# Redesigning a nanobody against a bacterial cupin

The target is a bacterial Cupin 2 conserved barrel domain protein.

Target sequence: MSDSTIIKIDSHHSPKGNDGEKYLASGKNVSMRLWENEQPSDDKEPVSRPYETVGYVISGRAELHSEGQVVVLEPGNSWVVPKGAAHTYKILEGFTAVEATTPPAQVHGREDKQV

Starting nanobody, numbered sequentially along the chain: QVQLVESGGGLVQAGGTLKLSCAASGSLSGDTLYAWYRQAPGKQRELVASIYVGLPINYADSVKGRFTISKDNAENTLYLRMNSLKPEDTAVYYCKATDLGGIHGIIYWGQGTQVTVSS

Structure prediction before any mutation:
Amino acid sequence: MSDSTIIKIDSHHSPKGNDGEKYLASGKNVSMRLWENEQPSDDKEPVSRPYETVGYVISGRAELHSEGQVVVLEPGNSWVVPKGAAHTYKILEGFTAVEATTPPAQVHGREDKQV
Amino acid sequence: QVQLVESGGGLVQAGGTLKLSCAASGSLSGDTLYAWYRQAPGKQRELVASIYVGLPINYADSVKGRFTISKDNAENTLYLRMNSLKPEDTAVYYCKATDLGGIHGIIYWGQGTQVTVSS
């Protein structure tokens, strides 16, 4: 029997990750994160994630480097990173974006979640 | 800040069993992908198995049914149990953790442990 309870998350009170990201709503099959005011940095190695990501740019500019391709992300743009695709972001201007993943990116970073 | 240390490698006869351990020091987010890789002499490093909480475990075809990856969160240790070992499994085995908790992932590698399977 499905749980139909409505859950609301306010980003001003969301838990933050190590790099300032905020964890937003997370359902059974999809979760959201907020990347808030990410600053330019040195080039970062590509990584692959075990989930598909879609994102939407709120402000700033970044390059998405994925599988040898580069696209510029600007406000109003959206993007997809397929599950398993090697990718990284190069932040050009303070970058704020929301993303959603399926399956959900895990949020707990301190405690044992095995059981 | 995070260090990964592999152990449990060695010389074993074909058909034998080994259990590799990878102890992690430091704090990794819950959004971390753990994996074992191996590299045989003169070959490229290849994925052996990976584990991400809540998802099916991924194995390379060459090791399915013989190898088992697992993670002990209380001991912060990744394992690879290798059964029915073959000479083709001879390689340096590396532990990898990719912390995906930020917009940029952070990749950590161990130094490797040698596994040698004699015919």

Every structure and effect on binding described here comes from computational prediction rather than measurement.

## Trial 1: Y52→D

Our model suggests that Y52→D severely hinders recognition of the target. In the starting design, our first incumbent, this CDR2 tyrosine rests against target P50, Y51 and Q106 and hydrogen-bonds to the Q106 backbone. With aspartate, the binder cannot be placed reliably. A short, charged side chain is probably a poor substitute for a broad ring.

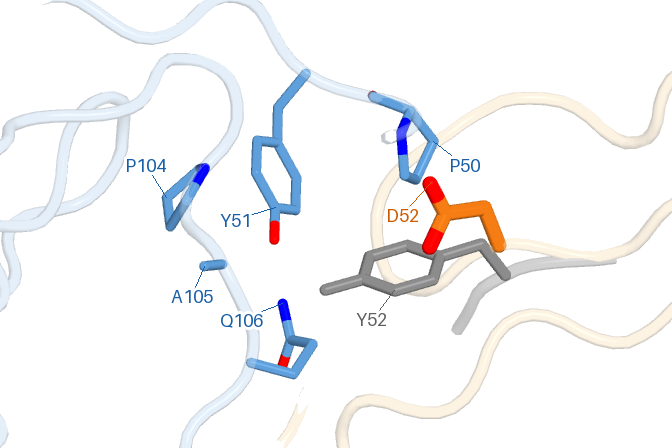
Y52→D overlaid on the incumbent's pose near target P50, Y51 and Q106, with the old side chain gray, the new one orange and target residues blue. These views use one predicted model apiece and draw its polar contacts as dashes; the text counts only contacts that most of the models share.

## Trial 2: Y52→E

When you put Y52→E into the binder, predicted affinity falls sharply. Glutamate reaches farther than aspartate, yet again no dependable binding arrangement emerges. Extra length apparently cannot replace the ring's contact with target P50 and Y51, and the tyrosine stays.

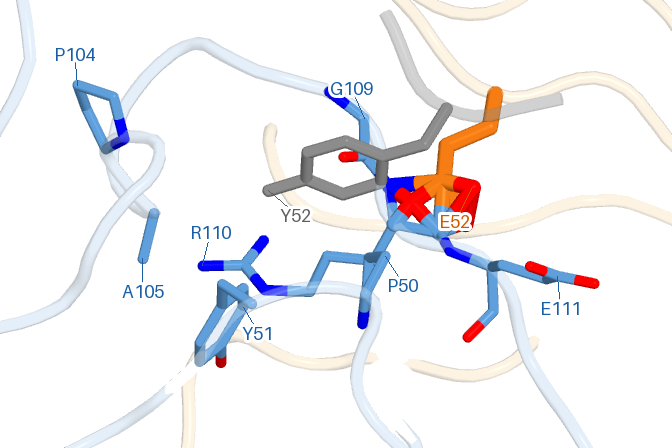
Y52→E beside target P50, Y51, P104 and A105.

## Trial 3: S29→E

In the S29→E variant, predicted recognition is essentially intact. The CDR1 serine only grazes target H108, whereas glutamate lies against target N18 and hydrogen-bonds to its side chain and backbone. It also approaches the negatively charged target E21, and repulsion may cancel the benefit. The incumbent keeps serine.

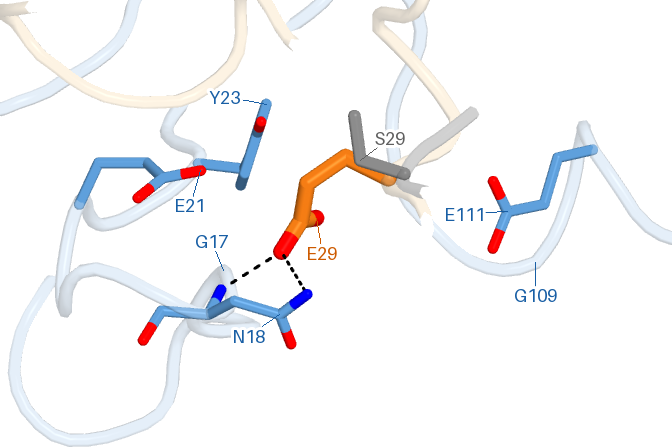
S29→E with target N18, E21 and Y23.

## Trial 4: G101→A

The model suggests that G101→A has little effect on recognition. This CDR3 glycine lightly brushes target E21, R33 and W35, and alanine adds only a glancing contact with Y23. A methyl group seems to fit without contributing much, so it is not adopted.

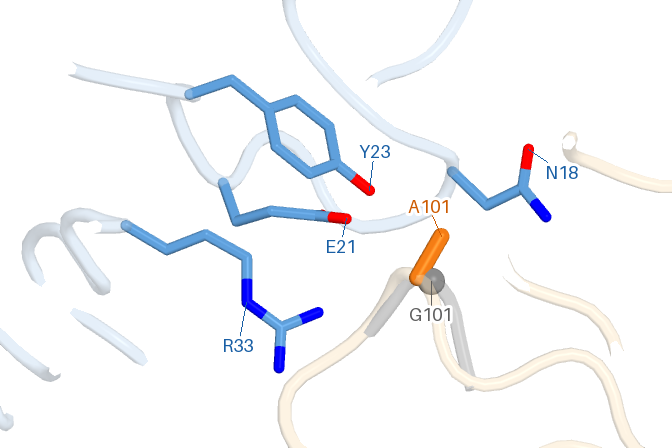
G101→A near target E21, Y23 and R33.

## Trial 5: L100→R

With L100→R in the binder, predicted affinity drops steeply. The CDR3 leucine nestles against target V47 and R49, while its backbone hydrogen-bonds to target R33 and R49. The arginine variant has no trustworthy modelled position on the target. A positive charge is plausibly unwelcome beside these arginines, and leucine remains.

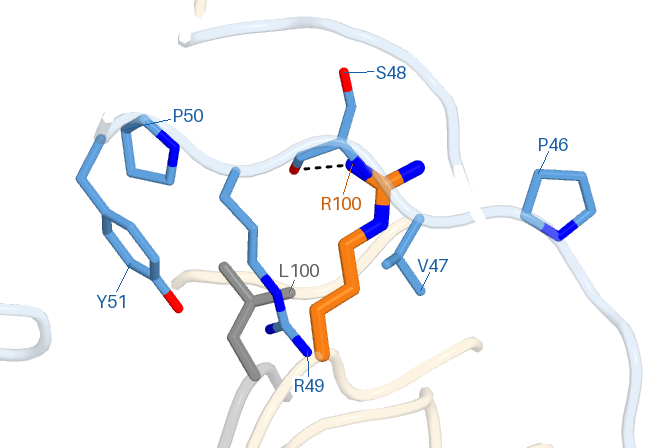
L100→R alongside target V47, R49 and Y51.

## Trial 6: H104→N

In the H104→N variant, predicted recognition is better. The CDR3 histidine touches target K44 and hydrogen-bonds to the backbone of target Y89. Asparagine preserves both interactions and also fits against Y89, suggesting that a smaller side chain settles more snugly here. This variant becomes the incumbent.

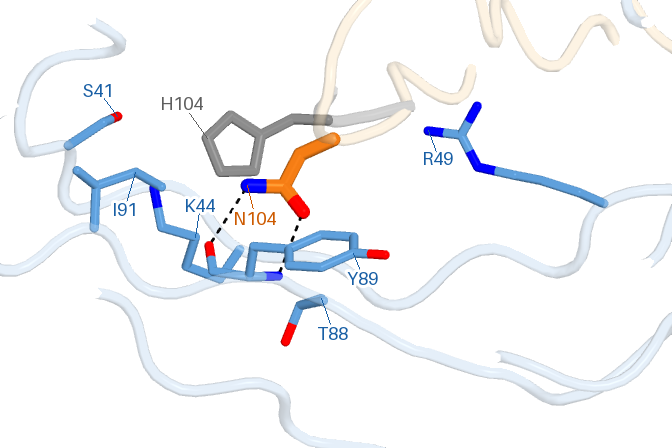
H104→N among target K44, T88 and Y89.

## Trial 7: I107→G

Our model suggests that I107→G hinders recognition. The CDR3 isoleucine covers target E45 and V47, but glycine makes no lasting contact. Elsewhere, binder D31 no longer leans on target Y51. Removing the side chain likely sacrifices useful nonpolar contact and may loosen the loop, so isoleucine is retained.

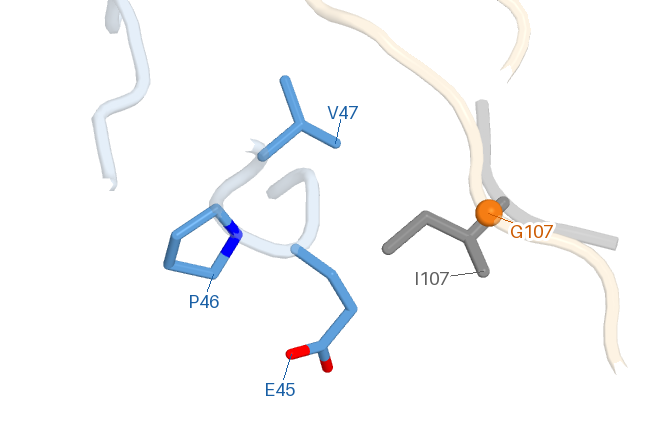
I107→G opposite target E45, P46 and V47.

## Trial 8: G101→M

When you introduce G101→M, predicted affinity falls. Glycine skims target D19, E21, R33 and W35; methionine trades D19 for G17, N18 and Y23, but all its contacts remain faint. Binder N104 gains contact with target T88, while binder D31 loses its close fit against target Y51. Since alanine is tolerated, the longer side chain may be nudging the interface out of place. Glycine stays.

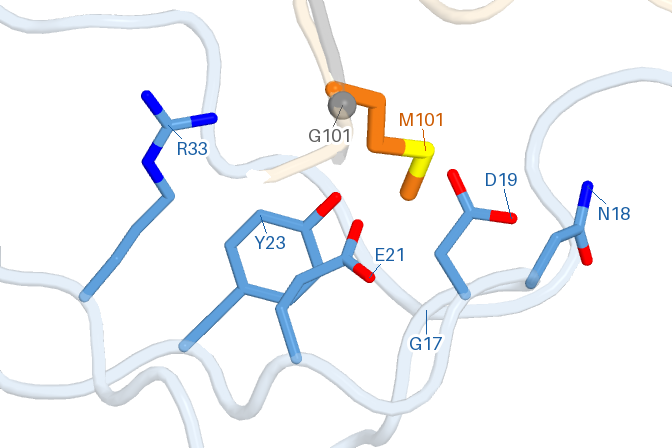
G101→M near target N18, E21, Y23 and R33.

## Trial 9: I103→Y

In the I103→Y variant, predicted recognition is poorer. This CDR3 isoleucine sits among target W35, E38, Y89 and F95, with its backbone hydrogen-bonded to target R49. Tyrosine keeps that bond and the W35 and E38 contacts but loses Y89 and F95. Binder N104 now touches and hydrogen-bonds to target T88, and binder D31 again fits less closely against target Y51. The largely aromatic pocket seems to suit a compact aliphatic group better than a bulky ring, and the incumbent stands.

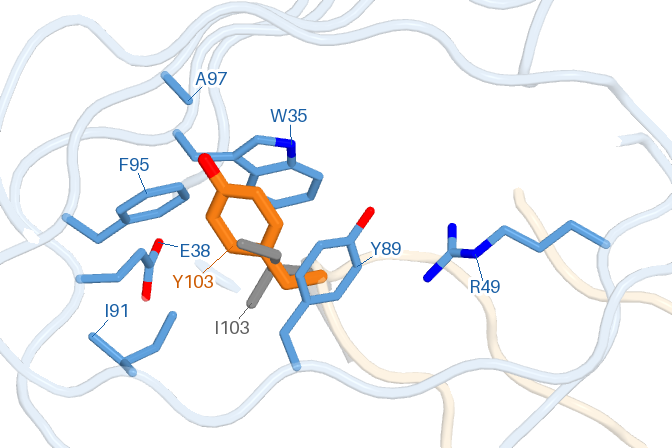
I103→Y surrounded by target W35, E38, Y89 and F95.

## Trial 10: L100→I

The model suggests that L100→I weakens recognition. Isoleucine still meets target V47 and R49 and adds Y51, but its backbone retains the hydrogen bond to R49 while losing the one to R33. New contacts with target E111, from binder V53 and through a hydrogen bond from binder N73, do not compensate. Branching close to the backbone may shift the loop, so even this isomer of leucine is passed over.

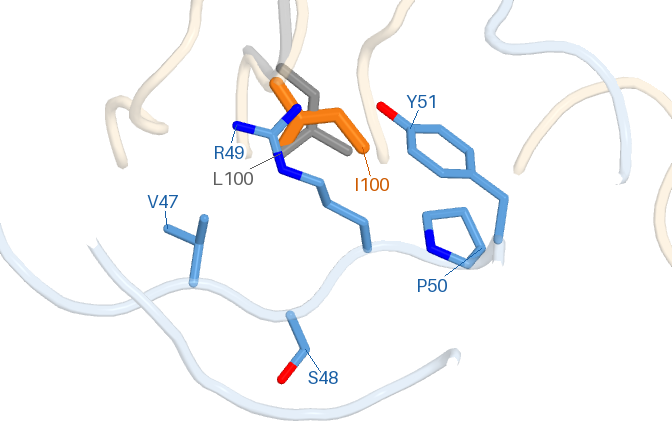
L100→I beside target V47, R49 and Y51.

## Trial 11: D31→R

Put D31→R into the binder, and predicted affinity plunges. The CDR1 aspartate forms a salt bridge with target R33 and both touches and hydrogen-bonds to target Y51. With arginine, the model finds no convincing complex. Charge reversal probably turns the attraction to R33 into repulsion, and aspartate is kept.

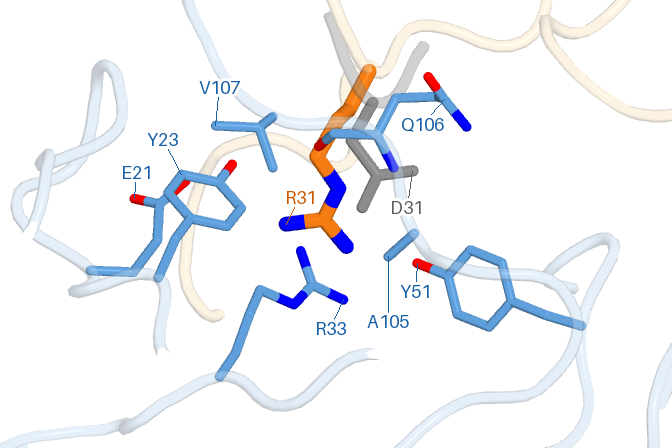
D31→R overlaid on the incumbent's pose near target R33, Y51 and Q106.

## Trial 12: N104→F

In the N104→F variant, predicted recognition is worse. Phenylalanine maintains contact with target K44 and Y89 and reaches I91, but it forfeits asparagine's hydrogen bond to the Y89 backbone. The lost bond, the added bulk or both could be responsible. Asparagine remains.

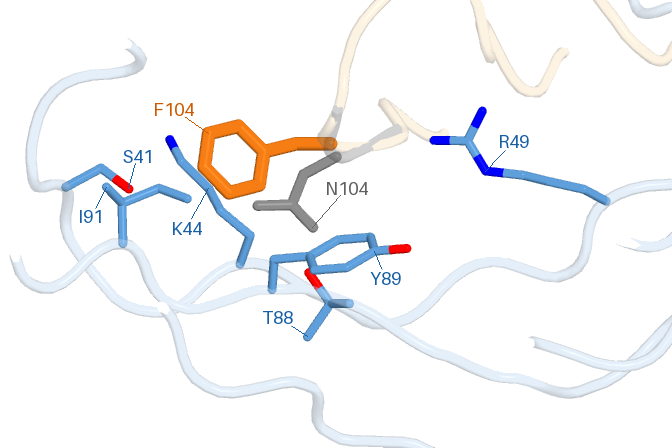
N104→F among target K44, Y89 and I91.

## Trial 13: L33→V

Our model suggests that L33→V enhances recognition. The binder's CDR1 leucine makes only marginal contact with target S48, whereas valine sits against target P50. The shorter side chain apparently fits the nonpolar proline ring, which binder Y52 and L55 also touch. This variant, still carrying N104, becomes the incumbent.

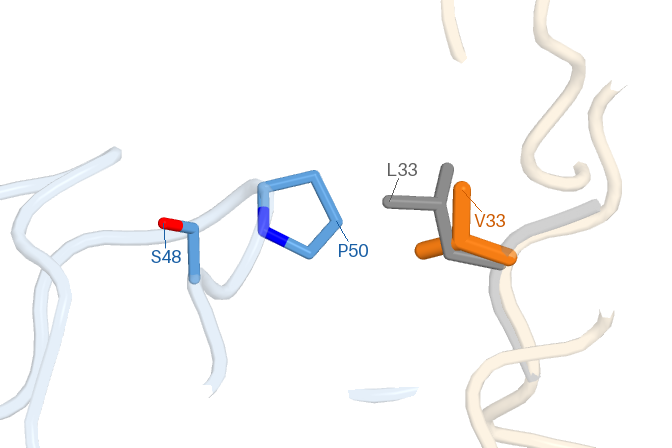
L33→V next to target S48 and P50.

## Trial 14: G105→H

When you make the G105→H replacement, predicted affinity falls a long way. The CDR3 glycine has only slight contact with target E45, V47 and R49. Histidine presses against V47 and hydrogen-bonds to the E45 backbone, but its neighbors pay for this: binder T98 loses target V47, and binder N104 loses target K44 and its bond to Y89, bonding to target S41 instead. Binder D99 also comes close to the like-charged target D19. Glycine, which stays, probably permits a loop shape that histidine disturbs.

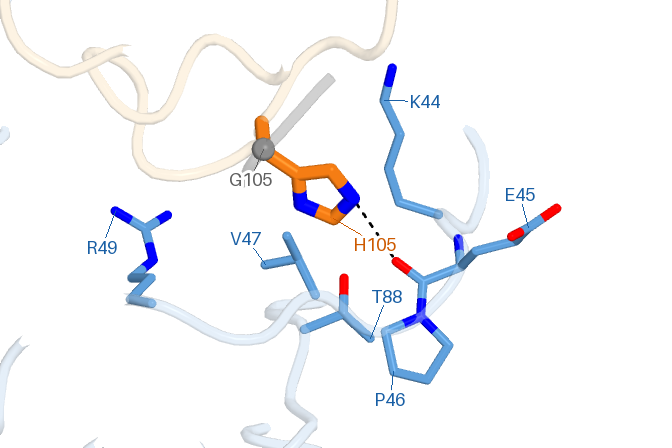
G105→H near target K44, E45, V47 and R49.

## Trial 15: Y52→L

In the Y52→L variant, predicted recognition is far poorer, and the binder's placement becomes uncertain. Leucine is uncharged and hydrophobic, so charge alone cannot explain the losses at this position. All the replacements tried here lack tyrosine's ring and hydroxyl, which likely work together against target P50, Y51 and Q106. The incumbent is unchanged.

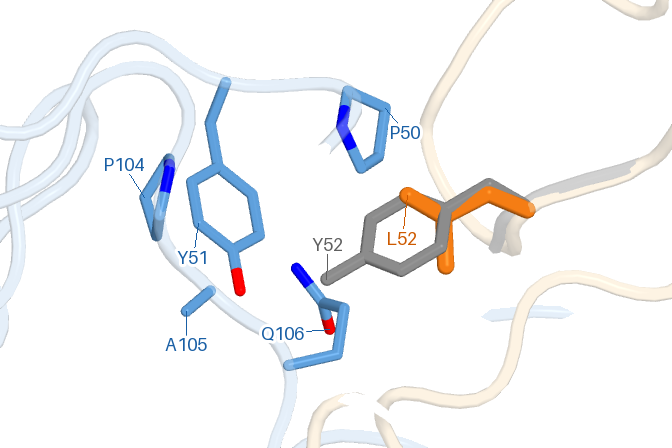
Y52→L overlaid on the incumbent's pose near target P50, Y51 and Q106.

## Trial 16: L100→K

The model suggests that L100→K greatly hinders recognition. Like arginine, lysine yields no reliable complex to inspect. It replaces leucine's nonpolar contact with target V47 and R49 with a long, positive side chain, consistent with repulsion from the target's arginines. Leucine is retained.

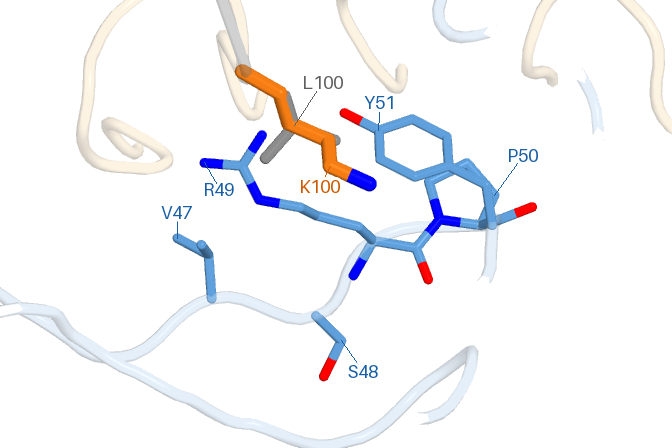
L100→K overlaid on the incumbent's pose beside target V47, R49 and Y51.

## Trial 17: N104→V

When you put N104→V into the binder, predicted affinity roughly holds. Valine touches target K44 and Y89 without asparagine's hydrogen bond to the Y89 backbone. That bond therefore seems dispensable, and size better explains why asparagine and valine fare better than the rings of histidine and phenylalanine. With no clear gain, the incumbent keeps asparagine.

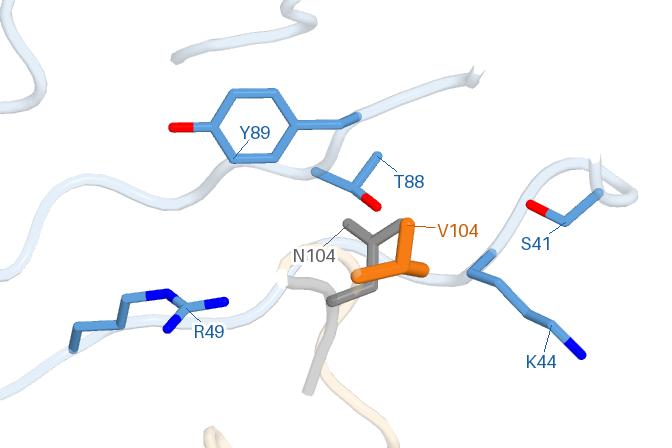
N104→V among target K44, T88 and Y89.

## The final design

The best design carries L33→V/H104→N. It is predicted to bind better than the starting nanobody, and its interface is modelled with confidence.

Final sequence: QVQLVESGGGLVQAGGTLKLSCAASGSLSGDTVYAWYRQAPGKQRELVASIYVGLPINYADSVKGRFTISKDNAENTLYLRMNSLKPEDTAVYYCKATDLGGINGIIYWGQGTQVTVSS

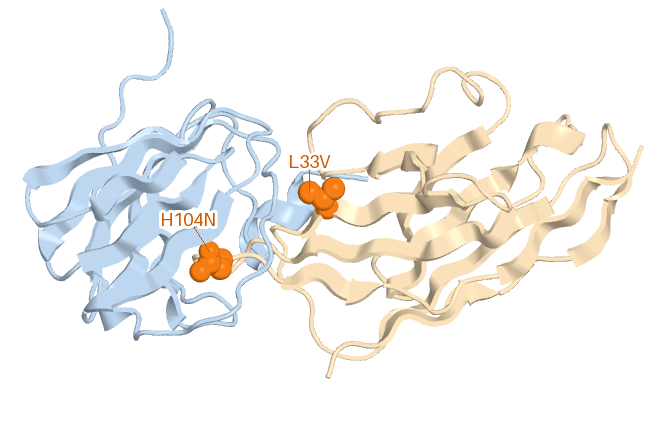
The final complex, with the target pale blue, the binder pale orange and the L33→V/H104→N side chains as orange spheres.

## What this target wants from a binder

The predictions favor tyrosine at binder position 52, against target P50, Y51 and Q106, and aspartate at 31, paired with target R33. In CDR3, they favor leucine at 100 beside target V47 and R49, isoleucine at 103 in the pocket of target W35, Y89 and F95, and isoleucine at 107 over target E45 and V47.

Compact side chains are preferred nearby: valine at binder position 33, asparagine or valine at 104, glycine or alanine at 101, and glycine at 105.

The predictions argue against positive charge at binder positions 31 and 100, giving up the tyrosine at 52, stripping the side chain from 107, and adding bulk at 101, 103, 104 or 105. A new contact is not expected to help if it displaces those that already hold the loop against the target.